# Reviewing a nanobody interface with head completion nuclease

The target was head completion nuclease, possibly a single domain of it. The site combined strands, loops and helices, with an aromatic patch bordered by charged side chains.

Target sequence: MIKRKKKIGKYVHKMAVKNKYRPYNPEKYKGDPTNIIFRSSWEKTVFKYCDLNPAIIKWSSEEFFIPYRSPFDRKIHRYFPDVYIKYKNKEGIISESVLEIKPKKYTQAPKKPKRVTKDWKYTTEQYILNKAKWDSAEIYCKKKGYKFVIITEDVLKHWSTVSPL

Starting nanobody: QVQLQESGGGLVQAGGSLRLSCAGSGRTFRYYVMAWFRQAPGKEREFVSSIGKTGFKTVYRDSVKGRFTIARDNAANAVYLQMNSLKPEDTAVYYCAAFRGKLGEEYWGQGTQVTVSS

Predicted starting complex, target first:
């Protein structure tokens, strides 16, 4: 746990070189389109959806954070949402959303087993932490007039089959 | 390997202005979301403002919105906080910070004292 921080800079550099998303529509990216980093295939799928979907006017990744209080140390930490989008909805109205990409199992409190397991403890800790982050994100988004949306595998399977025109 | 040094703090009367600067060395700021935090005696460190990597996205805590302006100059490797209409409750040590996404890479300056007298 403690020693992870000593290698973060080197690891981040390698990921940046290997996992760059190269947009077809760089003018839609709200940031530096030559330095868009994905950390999973799910992120890449969402980035491609934002890039190629004509309803998406602007999008960005990791350009801001939302402060939240961690329930584990009670200190203020930083939550970087995965994606911001500005888009025209079905009614033709300009809307803005903040997206979090997360497997469905981590969005729900796990059932406690008869005996406490490592997996249950880890999943429970992740849920508690994510709840704190997402509660703060909901407050932030409500104040801004944004929607806060958690993208799970249910949504991703639909988005990954959308062919760009 | 980002080193941050704040400057521009000091004593100012309520209603006055200060401009904080944060100079960076080591790596360029362009890869980092830059932020200002502050900490008053006996209180927890709190978020003040942040600015995205290209300067386009800014965020402010509600209590400073309209009074404080964050800006960055990536060519100069610097970040600024213009603080207007200062109030005694703005008294704190102000810290510059650099964050590179959700992988936890973070750097902090040593802070600069801002004291607002009534």
């Amino acid at each position: 746990m403690i020693k992870r921080k000593k290698k973060i800079g080197k690891y981040v550099h390698k990921m940046a070189v290997k996992n760059k998303y190269r947009p077809y529509n760089p003018e839609k990216y709200k940031g530096d389109p030559t330095n868009i980093i994905f950390r999973s295939s799910w992120e890449k799928t969402v980035f491609k959806y934002c890039d190629l979907n004509p309803a998406i006017i602007k999008w960005s990744s990791e350009e801001f954070f939302i402060p939240y209080r961690s329930p584990f140390d009670r200190k203020i930490h930083r939550y970087f949402p995965d994606v911001y989008i500005k888009y025209k909805n079905k009614e033709g109205i300009i809307s803005e959303s903040v997206l979090e990409i997360k497997p469905k199992k981590y969005t729900q409190a796990p059932k406690k087993p008869k005996r406490v397991t490592k997996d249950w403890k880890y999943t429970t800790e992740q849920y508690i932490l994510n709840k704190a982050k997402w509660d703060s994100a909901e407050i932030y988004c409500k104040k801004k007039g944004y929607k806060f949306v958690i993208i799970t595998e249910d949504v991703l399977k639909h988005w990954s089959t959308v062919s760009p025109l | 390997q980002v080193q941050l040094q704040e400057s521009g703090g000091g004593l100012v009367q309520a209603g006055g202005s200060l401009r904080l600067s944060c100079a960076g060395s080591g790596r360029t700021f362009r890869y980092y979301v830059m932020a200002w935090f502050r900490q008053a005696p006996g209180k927890e460190r709190e978020f003040v403002s942040s600015i995205g990597k290209t300067g386009f996205k800014t965020v402010y805590r509600d209590s400073v919105k309209g009074r404080f302006t964050i800006a960055r100059d990536n060519a100069a490797n610097a970040v600024y906080l213009q603080m207007n209409s200062l109030k005694p409750e703005d008294t704190a040590v102000y810290y510059c910070a650099a964050f590179r996404g959700k992988l936890g890479e973070e750097y902090w300056g040593q802070g600069t004292q801002v004291t607002v007298s009534s």

Numbering runs sequentially along each chain, not by an antibody scheme. Target F65 and F80 formed the aromatic patch, with acidic E62 and E63 and basic R39 and R78 nearby. All structures and binding outcomes here were computed, and none was measured. Each round changed the incumbent, the best design up to that point.

## CDR2, CDR3 and the aromatic patch

Round 1 combined K53H, K57G and F99E. Binder K53 had contacted target E63, K57 had met target F64 and Y146, and F99 had rested against target F65, R78 and F80. The variant was a far poorer predicted binder. It could not be placed reliably, so any explanation is tentative, but a carboxylate against the aromatic patch was a plausible cost.

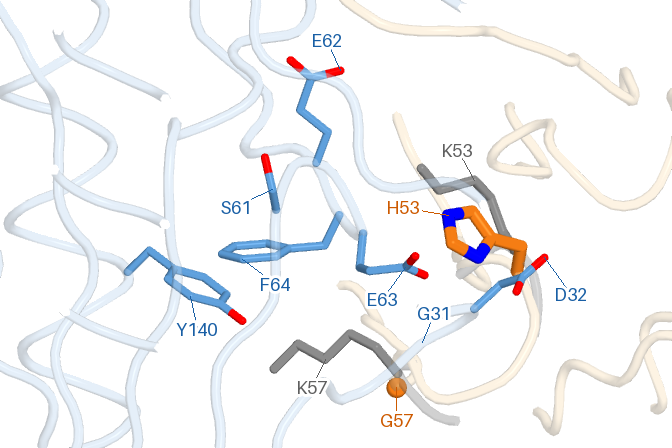
K53H and K57G laid onto the earlier pose near target E63 and F64, with old side chains gray, new ones orange and target residues blue. Throughout, dashed lines are the polar contacts of just the one model drawn; the text follows the consensus of the predictions, so the two can differ.

## The polar rim

Round 2 made Y31F and E106H, where the tyrosine had touched target N35 and the glutamate had formed a salt bridge with target R78. Predicted binding was about the same. Binder F31 still met target N35, while H106 found no steady partner, suggesting that neither the hydroxyl nor the salt bridge was essential.

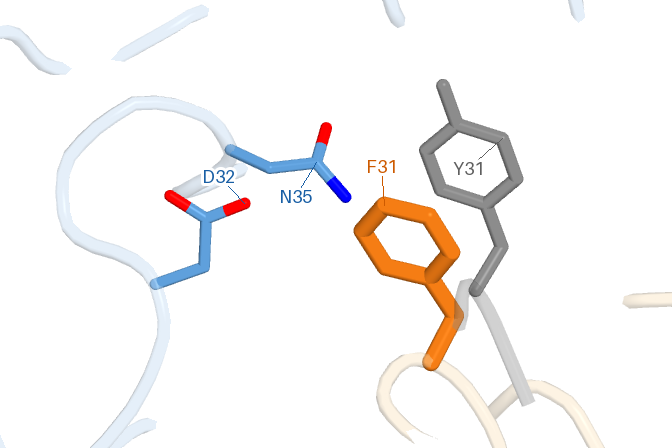
Y31F beside target D32 and N35.

## Around target E62 and E63

Round 3 introduced K53R, T54R and G101R. Binder K53 had lain against target E63, T54 had grazed target G31 and E63, and G101 had grazed target E62 and F80. This design was expected to be a much weaker binder. The arginines made salt bridges with target E63, D32 and E62, respectively, but R101 also approached the positive target R39. Repulsion and the cost of burying bulky charges may have outweighed the new pairings.

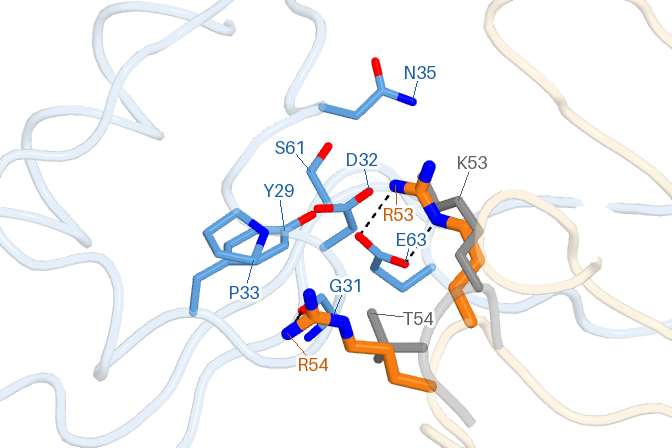
K53R and T54R near target G31, D32 and E63.

Round 4 tried F56L and E106D, at residues that had contacted target K30 and R78, respectively. Predicted binding held roughly level. Both contacts survived, so shorter side chains of similar chemistry apparently sufficed.

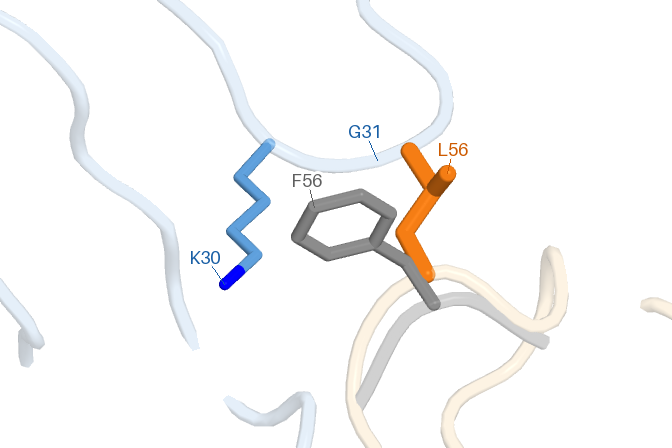
F56L beside target K30 and G31.

Round 5 brought together T54V, F99H and G101I. Binder T54 and G101 had only brushed the target, while F99 had covered target F65, R78 and F80. The result was a far poorer predicted binder. Yet V54 met target K30, G31 and E63, I101 lay against target E62 and F80, and H99 kept its neighbors and hydrogen-bonded to target R78. These contacts did not explain the loss, although a polar ring may suit the aromatic patch badly.

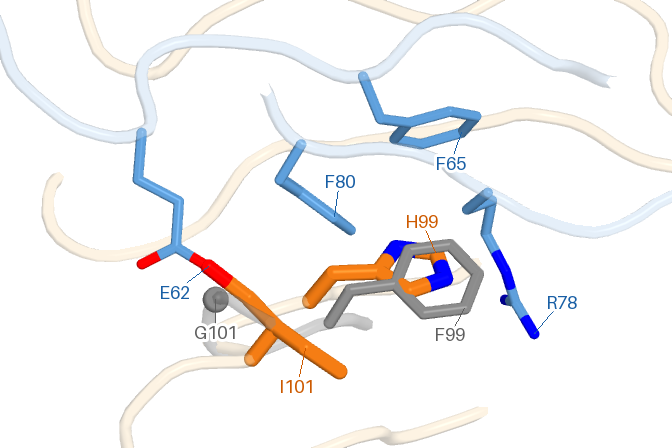
F99H and G101I among target E62, F65, R78 and F80.

Round 6 applied V59P and G101K, still on the starting design. The valine had lightly touched target F64 and Y140, and the glycine target E62 and F80. The variant was expected to be a stronger binder and became the incumbent. P59 had no lasting contact, whereas K101 lay against target E62 and F80 and hydrogen-bonded to E62 through its backbone. Binder R100 gained a hydrogen bond to target N35, and K102 bonded to target I37 and S61. A better-seated CDR3 was the likely reason, though neither change was tested alone.

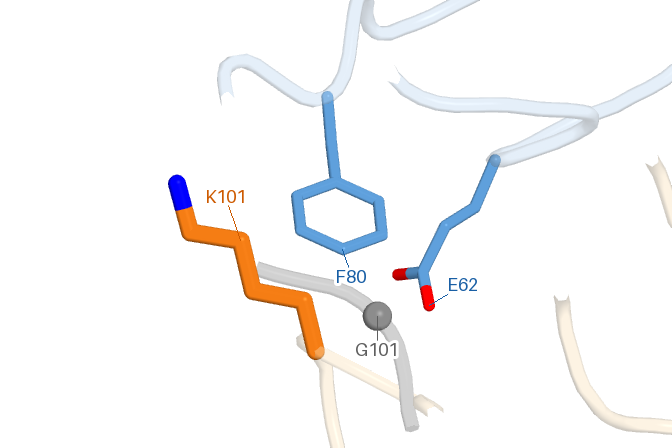
G101K beside target E62 and F80.

## CDR1 and the neighboring loops

Round 7 paired R27I with V33G. Binder R27 had skimmed target H13, and V33 had nestled among target F64, F65 and F80. A much poorer predicted binder resulted, with no reliable placement on the target. Stripping the side chain from the aromatic patch seemed the likelier cause, but R27I could have contributed.

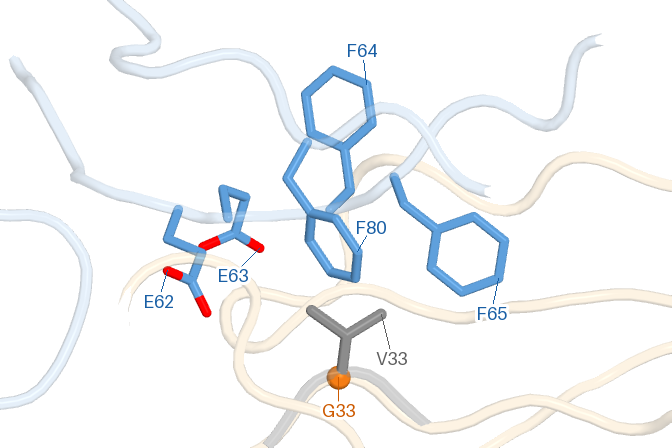
V33G laid onto the earlier pose near target F64, F65 and F80.

Round 8 made Y31W and L103R. The tyrosine had hydrogen-bonded to target D32 and touched N35, while the leucine had met target V12 and A16. The pair was expected to give a weaker binder. Both replacements made only glancing contacts, perhaps because tryptophan was too bulky and arginine ill-suited to a small nonpolar surface.

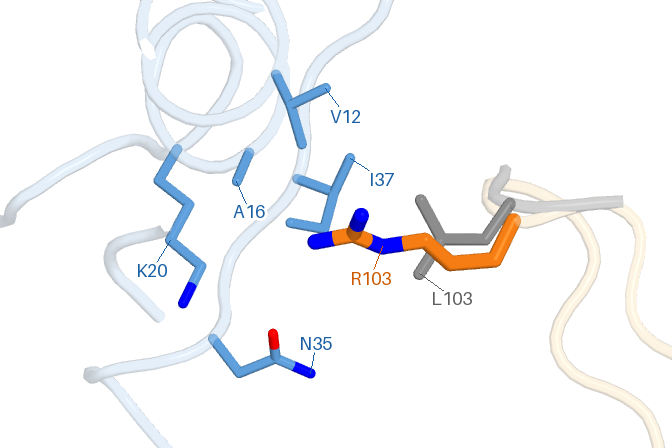
L103R near target V12, A16, K20, N35 and I37.

Round 9 combined V33A, K53R and F56H. Binder V33 had sat in the aromatic patch, K53 had bonded to target S61 and E63, and F56 had touched target K30, E63, F64 and Y84. Predicted binding was essentially unchanged. A33 retained only target F65 and H56 made little contact, but R53 held target S61 and E63 and added a hydrogen bond to Y29. Gains and losses may have cancelled, and K53R alone probably did not explain round 3.

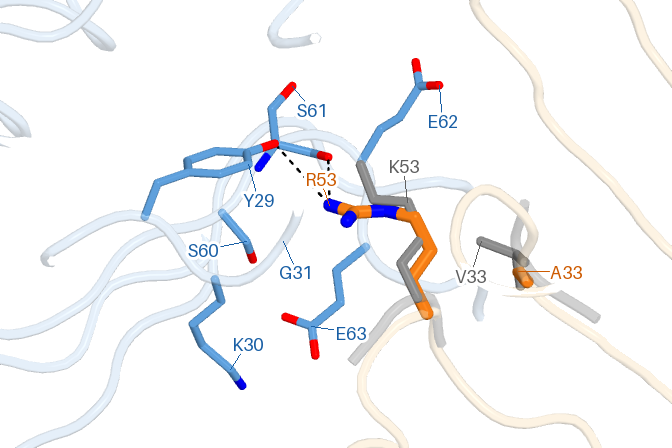
K53R and V33A with target Y29, S61 and E63.

Round 10 introduced Y31H, K57L and P59V. Binder Y31 had contacted target D32 and N35, K57 had made a backbone hydrogen bond to target K144, and P59 had lacked a steady partner. This was a better predicted binder, and all three changes were carried forward. H31 stayed against target D32 and N35, L57 settled on target F64 and Y146, and the restored V59 met target P67 and Y140. Binder T58 also gained a backbone hydrogen bond to target Y140. Nonpolar packing along CDR2 plausibly helped, though no single change could be credited.

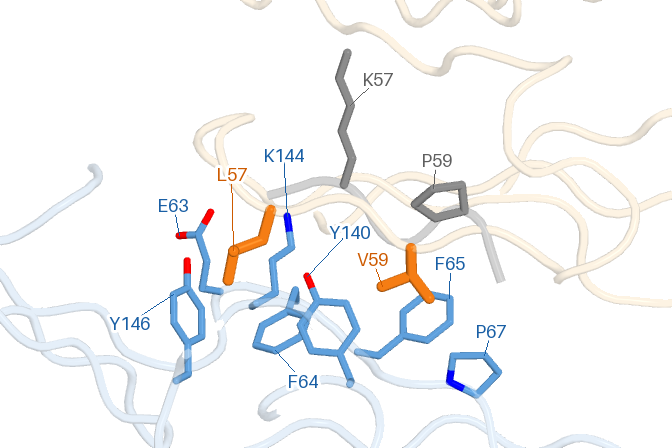
K57L and P59V near target F64, P67, Y140 and Y146.

## The CDR2 face

Round 11 tried R30K, K53D and L103M. Binder R30 had formed a salt bridge with target D32, K53 had bonded to target Y29, S61 and E63, and L103 had touched target A16. The design was expected to be a far weaker binder. D53 put negative charge beside target E63, and binder T54 lost its hydrogen bonds to that residue. Binder K30 scarcely reached target D32, while M103 met target H13 and A16. Repulsion at target E63 was the most plausible cause.

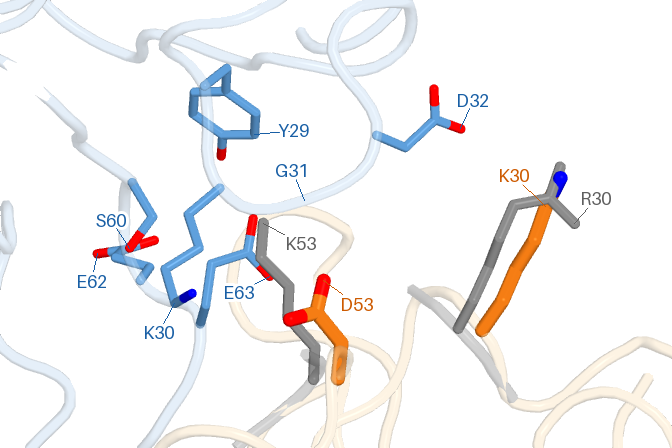
K53D and R30K near target Y29, D32 and E63.

Round 12 made G52N, F56L and L57Y. Binder G52 had brushed target E63 and F64, F56 had touched target K30, E63 and Y84, and L57 had rested on target F64 and Y146. The outcome was a much poorer predicted binder. N52 met target E63, L56 kept only target K30, and Y57 lost target Y146 while reaching K30, E63 and Y84. Binder H31 and V33 also lost contacts. Since F56L had been tolerated earlier, added bulk at 52 or 57 may have shifted the loops.

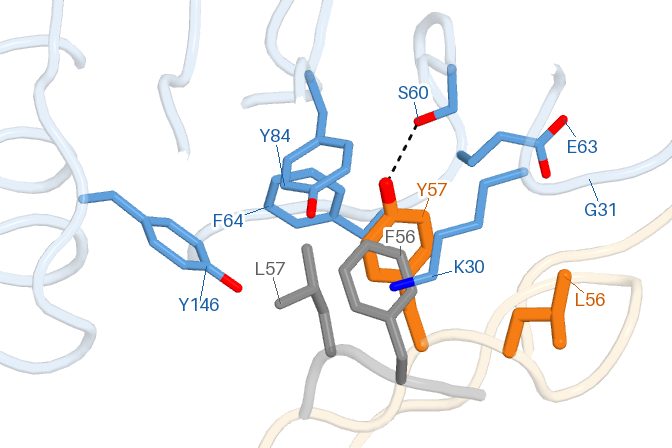
L57Y and F56L among target K30, E63, F64, Y84 and Y146.

Round 13 paired F56I with Y107Q. The phenylalanine had lain against target K30, E63 and Y84, and the tyrosine had just reached target R4. Predicted binding was comparable, and the incumbent stayed. I56 kept the same partners and Q107 had no stable contact, suggesting that neither ring was required.

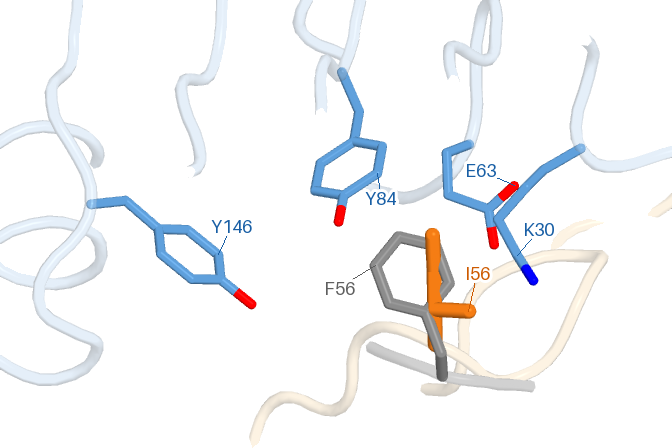
F56I with target K30, E63, Y84 and Y146.

## CDR3 and the edges of the site

Round 14 combined R30H and F99L. The arginine had paired with target D32, and the phenylalanine had covered target F65, R78 and F80. The variant was expected to bind about as well as the incumbent and was not kept. H30 hydrogen-bonded to target D32 and L99 preserved the packing, so nonpolar character seemed more important than aromaticity at 99.

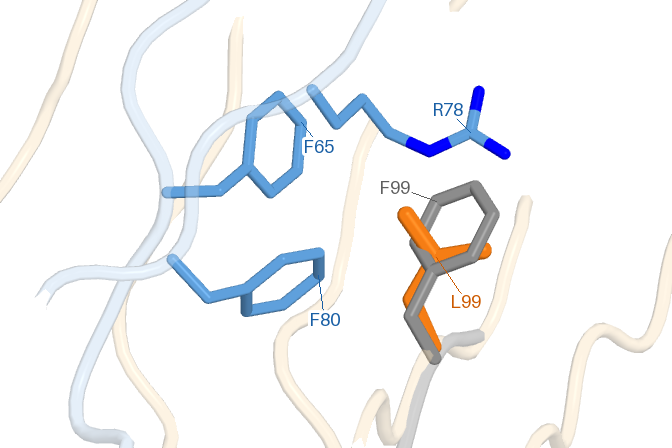
F99L beside target F65, R78 and F80.

Round 15 introduced T58S and L103P, where the threonine backbone had bonded to target Y140 and the leucine had touched target A16. Predicted binding hardly moved, leaving the incumbent in place. S58 kept the backbone bond and P103 had no steady contact, implying that the leucine contributed little here.

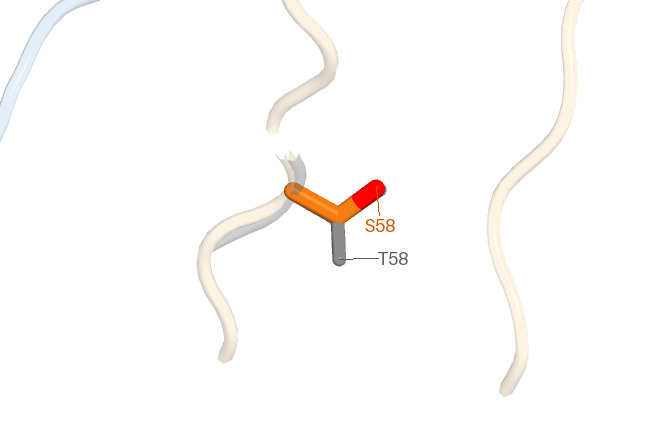
T58S, with no target residue close enough to be drawn.

## The whole interface

The best design came from round 10 and was a far better predicted binder than the start. It carried Y31H, K57L and G101K, with position 59 back at valine.

Final nanobody: QVQLQESGGGLVQAGGSLRLSCAGSGRTFRHYVMAWFRQAPGKEREFVSSIGKTGFLTVYRDSVKGRFTIARDNAANAVYLQMNSLKPEDTAVYYCAAFRKKLGEEYWGQGTQVTVSS

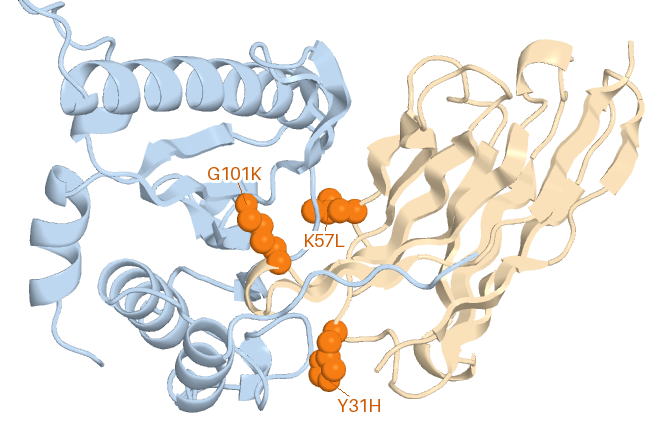
The final complex, with the target pale blue, the binder pale orange and side chains that differ from the start as orange spheres.

The predictions favored nonpolar cover for the target's aromatic residues: valine or alanine at binder 33, phenylalanine or leucine at 99, leucine at 57 and valine at 59. Binder framework F47, never varied, also covered target F65 and P67.

Around target E62 and E63, they favored lysine or arginine at binder 53, threonine at 54 and lysine at 101, alongside the unvaried K102, which paired with target E43. Histidine at binder 31 suited the polar rim, while 56, 58 and 106 tolerated substitution.

The choices to avoid, all inferred from combined changes, were an acid at binder 53, a polar or charged residue at 99, glycine at 33, and extra bulk at 31, 52 or 57. Arginine or a branched nonpolar residue at 54 and 101 appeared only in much poorer predicted binders, despite the contacts they added.